A minibinder against a Planctomycetaceae Hpt domain

The starting design is a 94-residue minibinder that lays two helices against an Hpt domain-containing protein from a Planctomycetaceae bacterium.

Target: MSHERPSITPSMESSSRIINRQAALTRLGGSEQLFNDMVGFFREDAPQLSEAARQAVTDQDDAETRRTAHSLKGLAANIEASEVVRLAQQLEDLGRTGQLDEAPAVLHALNRAVADVMTACERSE

Starting design: QLNDDDDDFVPFMKRVIDRLAARLVKEIKKNKGPDGEELLKLYEKFMEQLRAVIKSMKETYFGLDDDDDDDYKDLKKYFEKYFIDKVKEKLFLQ

In silico complex, binder last:
Amino acid sequence: MSHERPSITPSMESSSRIINRQAALTRLGGSEQLFNDMVGFFREDAPQLSEAARQAVTDQDDAETRRTAHSLKGLAANIEASEVVRLAQQLEDLGRTGQLDEAPAVLHALNRAVADVMTACERSE
Amino acid sequence: QLNDDDDDFVPFMKRVIDRLAARLVKEIKKNKGPDGEELLKLYEKFMEQLRAVIKSMKETYFGLDDDDDDDYKDLKKYFEKYFIDKVKEKLFLQ
């Protein structure tokens, strides 16, 4: 009963690093309802945007890479999922400059960050 | 930079506004007929929520800190008008 698994330690700590709820509430004027709406929109859109971004990088499609990254950045910012914001910004920059040979590592990290947010959102509900 | 009709941003904001408008209309219909003070409070509450999302998107999505940016002011006017029009539409279609 004293076993601890570092990779899945307390969900409060994991949730705090993945979504900064207090910062998100402040950004959204303190509205719990609006925050829940933004979480819902992230849950609805982010999986499709992640897959579209993966496909765009594979296809070396600069414009689609930029578009999908830009959209993920906006979704994540509203809920203060800062790692997704940071990685989406990096991928958007690579799409803007046509440096898609460098994109796969950023995309891999971005998709993991999105998956972490999806898991955290499920625990909040 | 921002394309109105084909940009994921504009369709996303319209989804947010549709949700807020529907919720405001629900709140209006719950009250005991028209009360101007209560209606104004409800309207101001939902406008504050809309403005919070627009500001959030401006700061993160466009990298803009200045509320005086003409493109930002145009977007704000557009979405506030869209919200008001959606509320009117939902009230009249009821």

On binder helix 1, Phe12 and Val16 cover a hydrophobic patch formed by target Met38, Phe41 and Leu75, while Asp8, Arg15, Arg19 and Arg23 make salt bridges around it. Helix 2, from Gln49 to Tyr61, runs from target Leu28 and Leu34 across to His70. All structures and effects described here come from computational prediction, not measurement.

Variant 1. A52L, S56A, E59D and Y61H alter helix 2, where Ala52 rests on target Leu28, Ser56 hydrogen-bonds to Arg27 and Asn78, Glu59 grazes Arg27, and Tyr61 lies against His70. Predicted affinity decreases. His61 keeps hold of His70, but the Leu28 packing and the serine's hydrogen bonds disappear, and either loss could contribute.

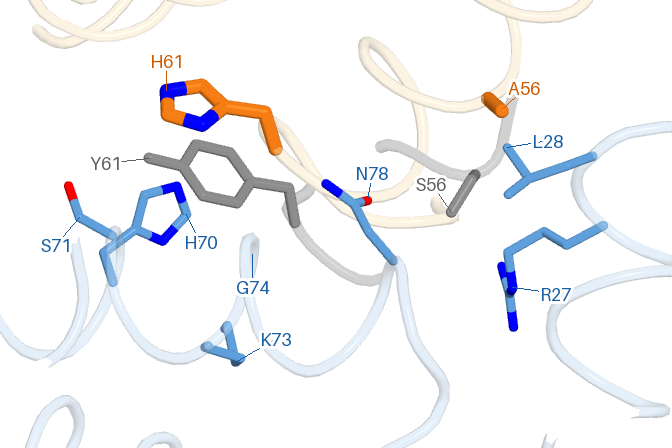
Y61H and S56A near target Arg27, His70 and Asn78, with old side chains gray, new ones orange and target residues blue. The close-ups each come from a single predicted structure, whose polar contacts are dashed; the text follows the consensus of the predictions, so the two can differ.

Variant 2. R19N shortens a binder arginine that pairs with target Asp37 and leans on Phe41. The ranking is essentially unchanged, and the starting design stays the running best. Asn19 only brushes those residues, so this salt bridge appears dispensable, perhaps because binder Arg23 also engages Asp37.

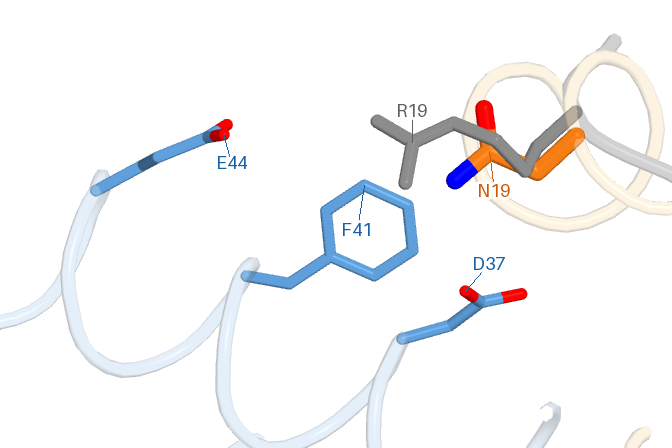
R19N beside target Asp37, Phe41 and Glu44.

Variant 3. R23H replaces that second arginine, which also packs against target Gln33. The variant ranks lower. His23 still reaches Gln33, but offers Asp37 a hydrogen bond in place of a salt bridge, and helix 2 contacts shift. A full positive charge probably suits this position better.

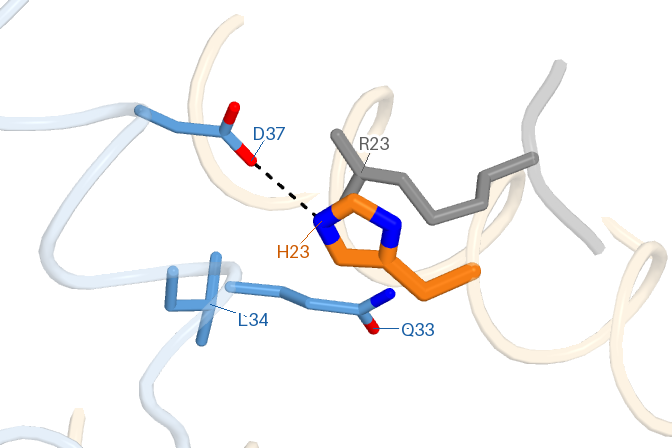
R23H with target Gln33, Leu34 and Asp37.

Variant 4. S56K puts a long, positive side chain in place of the serine bonded to target Arg27 and Asn78. The predicted loss is large, and the model finds no reliable binding mode. Lysine may be too long for the space and repelled by Arg27.

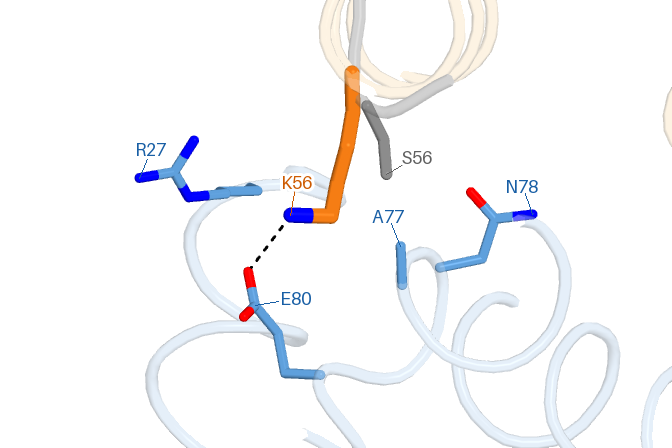
S56K near target Arg27, Ala77 and Asn78.

Variant 5. M57I introduces a branched side chain where binder Met57 lies over target Gly74. Predicted affinity holds about level, and the change is not kept. Ile57 leaves Gly74 and binder Ser56 loses its bond to Arg27, but new hydrogen bonds from Thr60 to target Asn78 and Tyr61 to His70 may compensate.

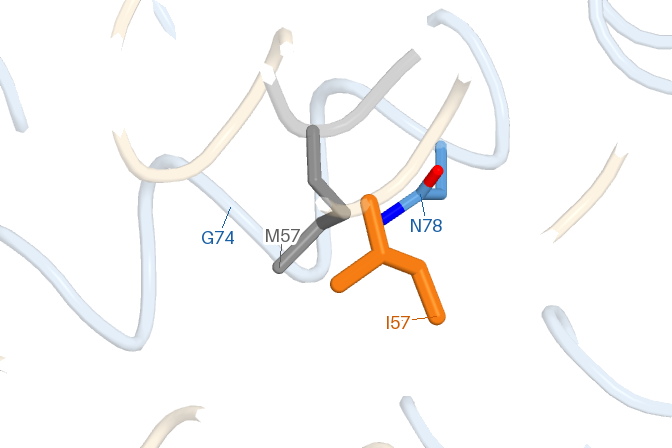
M57I beside target Gly74 and Asn78.

Variant 6. R15W, L20K, S56P and Y61R come together. Binder Arg15 lies on target Phe41 and pairs with Glu44 and Asp45, Leu20 skims Leu34, Ser56 bonds to Arg27 and Asn78, and Tyr61 covers His70. The variant ranks far lower. The binder docks differently, with Trp15 on the hydrophobic patch, Lys20 paired with Asp37, Pro56 at Ser31 and Arg61 making no lasting contact. Lost charge pairs and a proline within helix 2 are plausible causes.

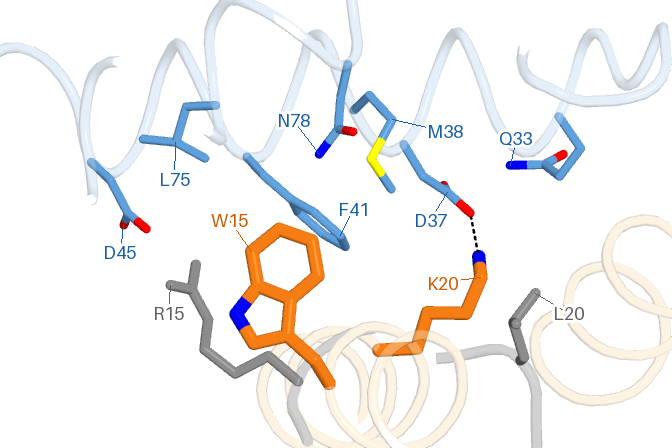
R15W and L20K among target Asp37, Met38, Phe41 and Leu75.

Variant 7. D8T, R23Y, A52I and V53P change binder Asp8, which bonds to target Arg67 and Ser71, Arg23 at Asp37, and Ala52 and Val53, which rest on Leu28 and Leu34 respectively. Predicted affinity decreases sharply, with no dependable placement. Removing charges at both ends of helix 1 could be responsible, as could proline distorting helix 2.

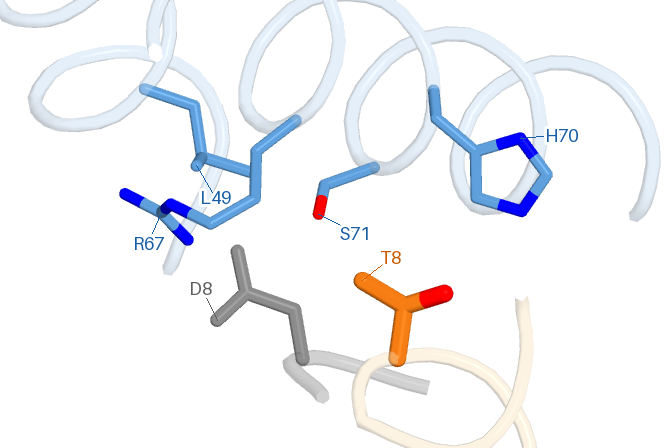
D8T near target Arg67, His70 and Ser71.

Variant 8. R15F, V16K, A52Q and Y61S replace the binder's partners for target Glu44 and Asp45 (Arg15), Met38 and Phe41 (Val16), Leu28 (Ala52) and His70 (Tyr61). A large predicted loss follows, and the complex cannot be modelled with confidence. Lysine on the hydrophobic patch is one likely problem, though it is not tested alone.

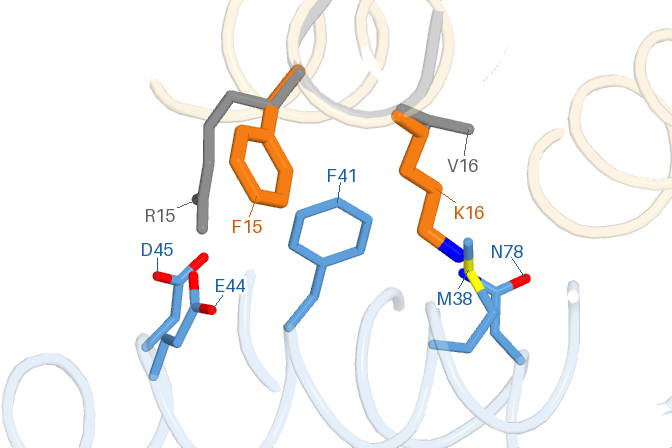
R15F and V16K laid onto the earlier design's pose, near target Met38, Phe41, Glu44 and Asp45.

Variant 9. D8Q removes the charge facing target Arg67, while V16W, Q49Y and A52F place aromatics where the binder touches Met38 and Phe41, Ser31 and Leu34, and Leu28, respectively. This ranks far below the running best and yields no trustworthy pose. The rings may overfill an already close fit.

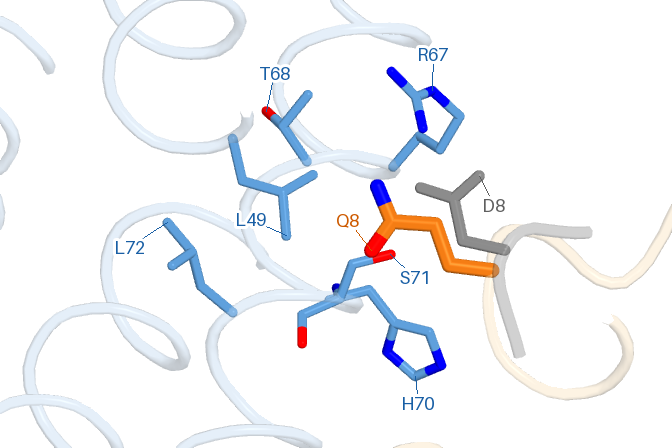
D8Q laid onto the earlier design's pose, near target Arg67, His70 and Ser71.

Variant 10. V16Y alone enlarges the binder valine that sits against target Met38 and Phe41. Predicted affinity decreases steeply, leaving the binder's position uncertain. Together with the lysine and tryptophan variants, this suggests that the patch has room only for a compact side chain at position 16.

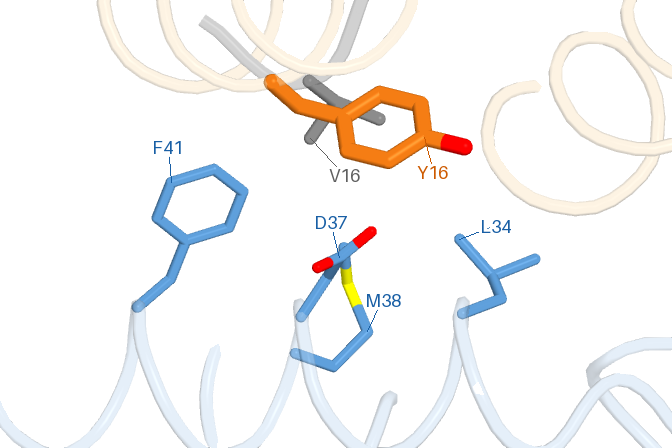
V16Y with target Leu34, Met38 and Phe41.

Variant 11. R19Q, L20K, R23K and M57G alter both binder arginines at target Asp37, the leucine near Leu34 and the methionine over Gly74. The result is a large predicted loss, without a credible pose. No single change can be blamed, although glycine both removes packing and tends to destabilize helices.

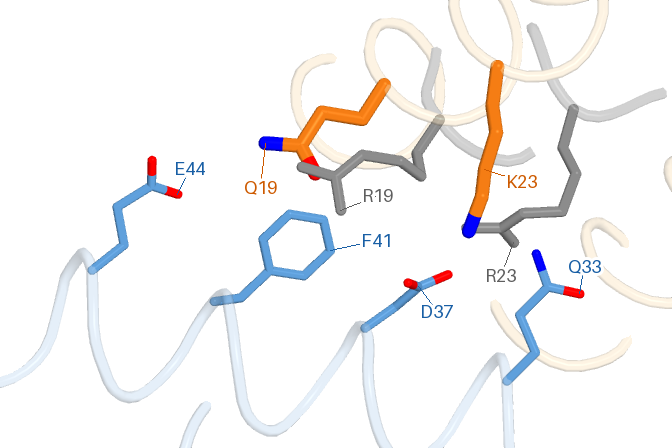
R19Q and R23K near target Gln33, Asp37 and Phe41.

Variant 12. S56V swaps the serine that hydrogen-bonds to target Arg27 and Asn78 for a small hydrophobic residue. Predicted affinity increases, and this becomes the running best. Val56 packs against Arg27, Ala77 and Asn78, while binder Thr60 and Tyr61 gain backbone hydrogen bonds with Lys73 and His70. Snug filling of this space seems worth more than the serine's polar bonds, whereas lysine probably exceeds it.

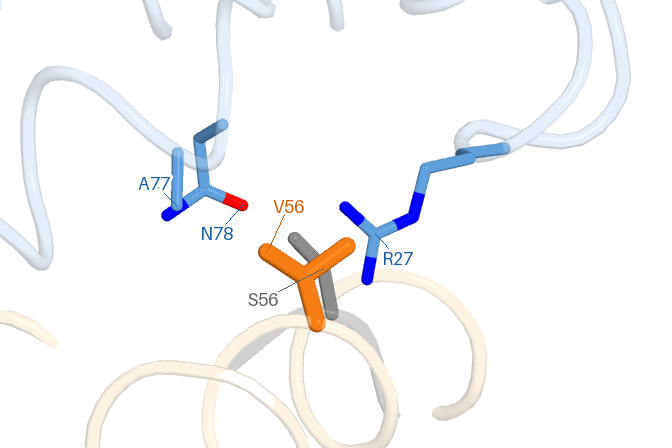
S56V among target Arg27, Ala77 and Asn78.

Variant 13. L20V, made with Val56 in place, trims the binder leucine at the edge of target Leu34. It ranks lower. Val20 makes the same marginal contact, so the interface offers no explanation; leucine may better support the binder's own helix or core.

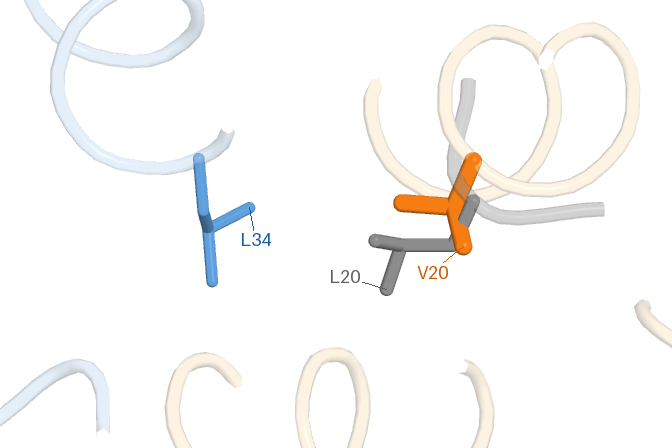
L20V beside target Leu34.

Variant 14. R19N, F46Y, D71F and L93Q change the arginine at target Asp37 and Phe41, plus three binder residues with no stable target contact. The combination gives a predicted gain and is carried forward as the running best. Asn19 hydrogen-bonds to Asp37, and the other three stay off the interface. Binder Asp5 now packs against target Arg66, and Asp6 and Gln49 bond to His70 and Ser31, though the backbone bonds gained in variant 12 disappear. R19N was neutral on the starting design, so the distant changes may help by adjusting the fold, but none is isolated.

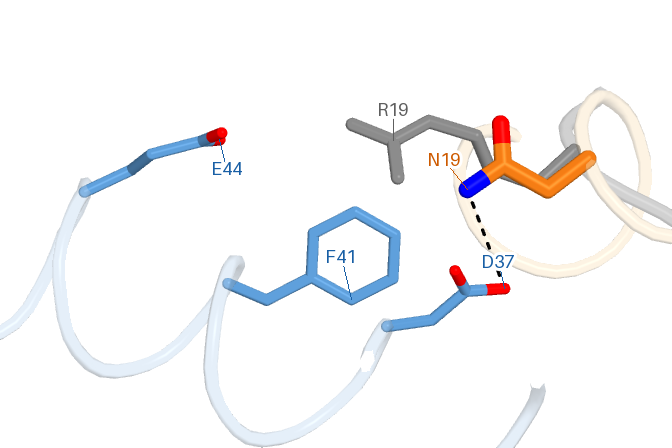
R19N with target Asp37, Phe41 and Glu44.

Variant 15. D7T, R15I, E59T and Y61I act on binder Asp7, which grazes target Arg67, Arg15, paired with Glu44 and Asp45, Glu59, now paired with Arg27, and Tyr61, over His70 and Gly74. The variant ranks far lower. Ile15 and Ile61 still pack, but the salt bridges from positions 15 and 59 vanish, as do the Asp5 and Asp6 contacts. Hydrophobic contact apparently cannot replace this polar rim.

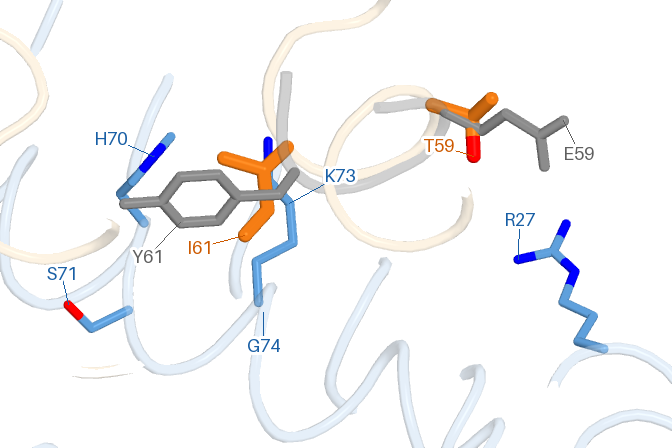
Y61I and E59T near target Arg27, His70, Lys73 and Gly74.

Variant 16. D7G, V53E, V56H and M57L replace binder Asp7 near target Arg67, Val53 on Leu34 and Met38, Val56 at Arg27, Ala77 and Asn78, and Met57 on Gly74. Predicted affinity decreases greatly, and no convincing complex emerges. Glutamate facing hydrophobic residues and histidine crowding the valine's space are both possible causes.

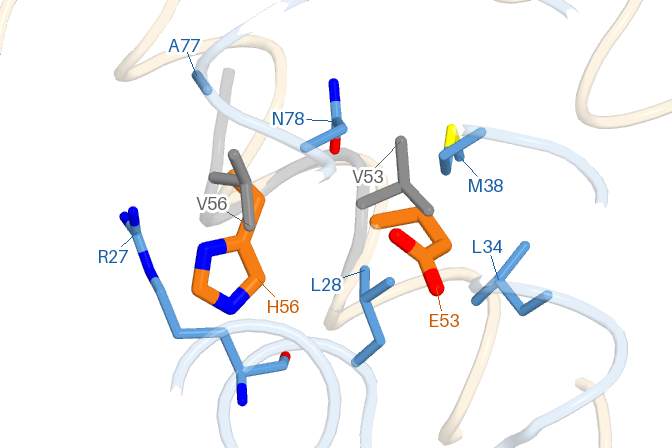
V56H and V53E laid onto the earlier design's pose, near target Arg27, Leu34, Met38 and Asn78.

Variant 17. D5S, L20S, R23K and M57L change binder Asp5, paired with target Arg66, Leu20 near Leu34, Arg23 at Gln33 and Asp37, and Met57 over Gly74. The predicted loss is large. Lys23 preserves the arginine's contacts and Leu57 moves to Asn78, but both serines lose touch with the target, and binder Phe12 leaves Met38. The missing Arg66 pairing and a smaller residue at position 20 are reasonable suspects.

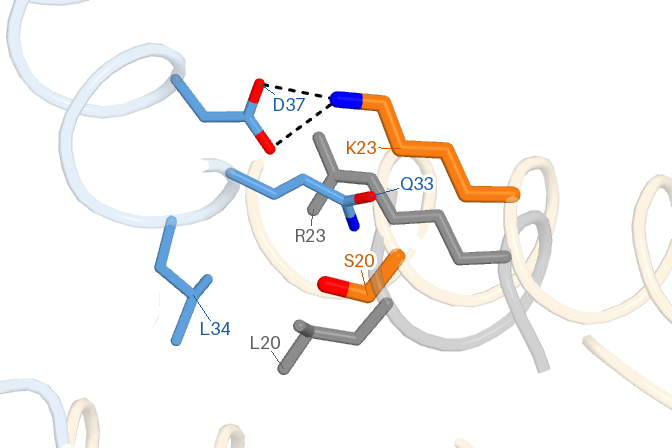
R23K and L20S with target Gln33, Leu34 and Asp37.

The best design overall is variant 14, carrying R19N, F46Y, S56V, D71F and L93Q. It ranks far above the start, with a confidently predicted interface.

Final design: QLNDDDDDFVPFMKRVIDNLAARLVKEIKKNKGPDGEELLKLYEKYMEQLRAVIKVMKETYFGLDDDDDDFYKDLKKYFEKYFIDKVKEKLFQQ

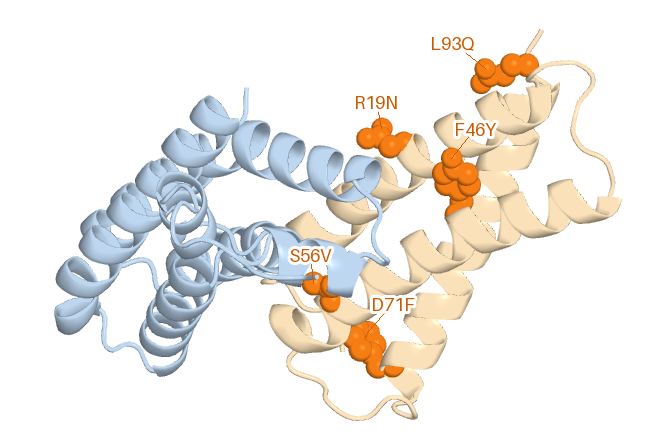
The final complex, with the target pale blue, the binder pale orange and side chains that differ from the start as orange spheres.

The predictions favor a closely fitted hydrophobic center: binder Phe12 and a compact Val16 on target Met38 and Phe41, Ala52 and Val53 on Leu28 and Leu34, and Val56 against Arg27, Ala77 and Asn78. Leucine is preferred to valine at position 20 despite its slight contact, while position 19 tolerates asparagine and position 57 isoleucine.

Around that center, they favor complementary charges: binder Asp5, Asp8 and Glu59 facing target Arg66, Arg67 and Arg27, Arg15 facing Glu44 and Asp45, and a positive residue at 23 facing Asp37. Of these, only position 23 is tested alone. The clearest things to avoid are a large aromatic at 16 and lysine at 56; combined changes also argue against proline in helix 2, charges on the hydrophobic center and stripping salt bridges from the rim.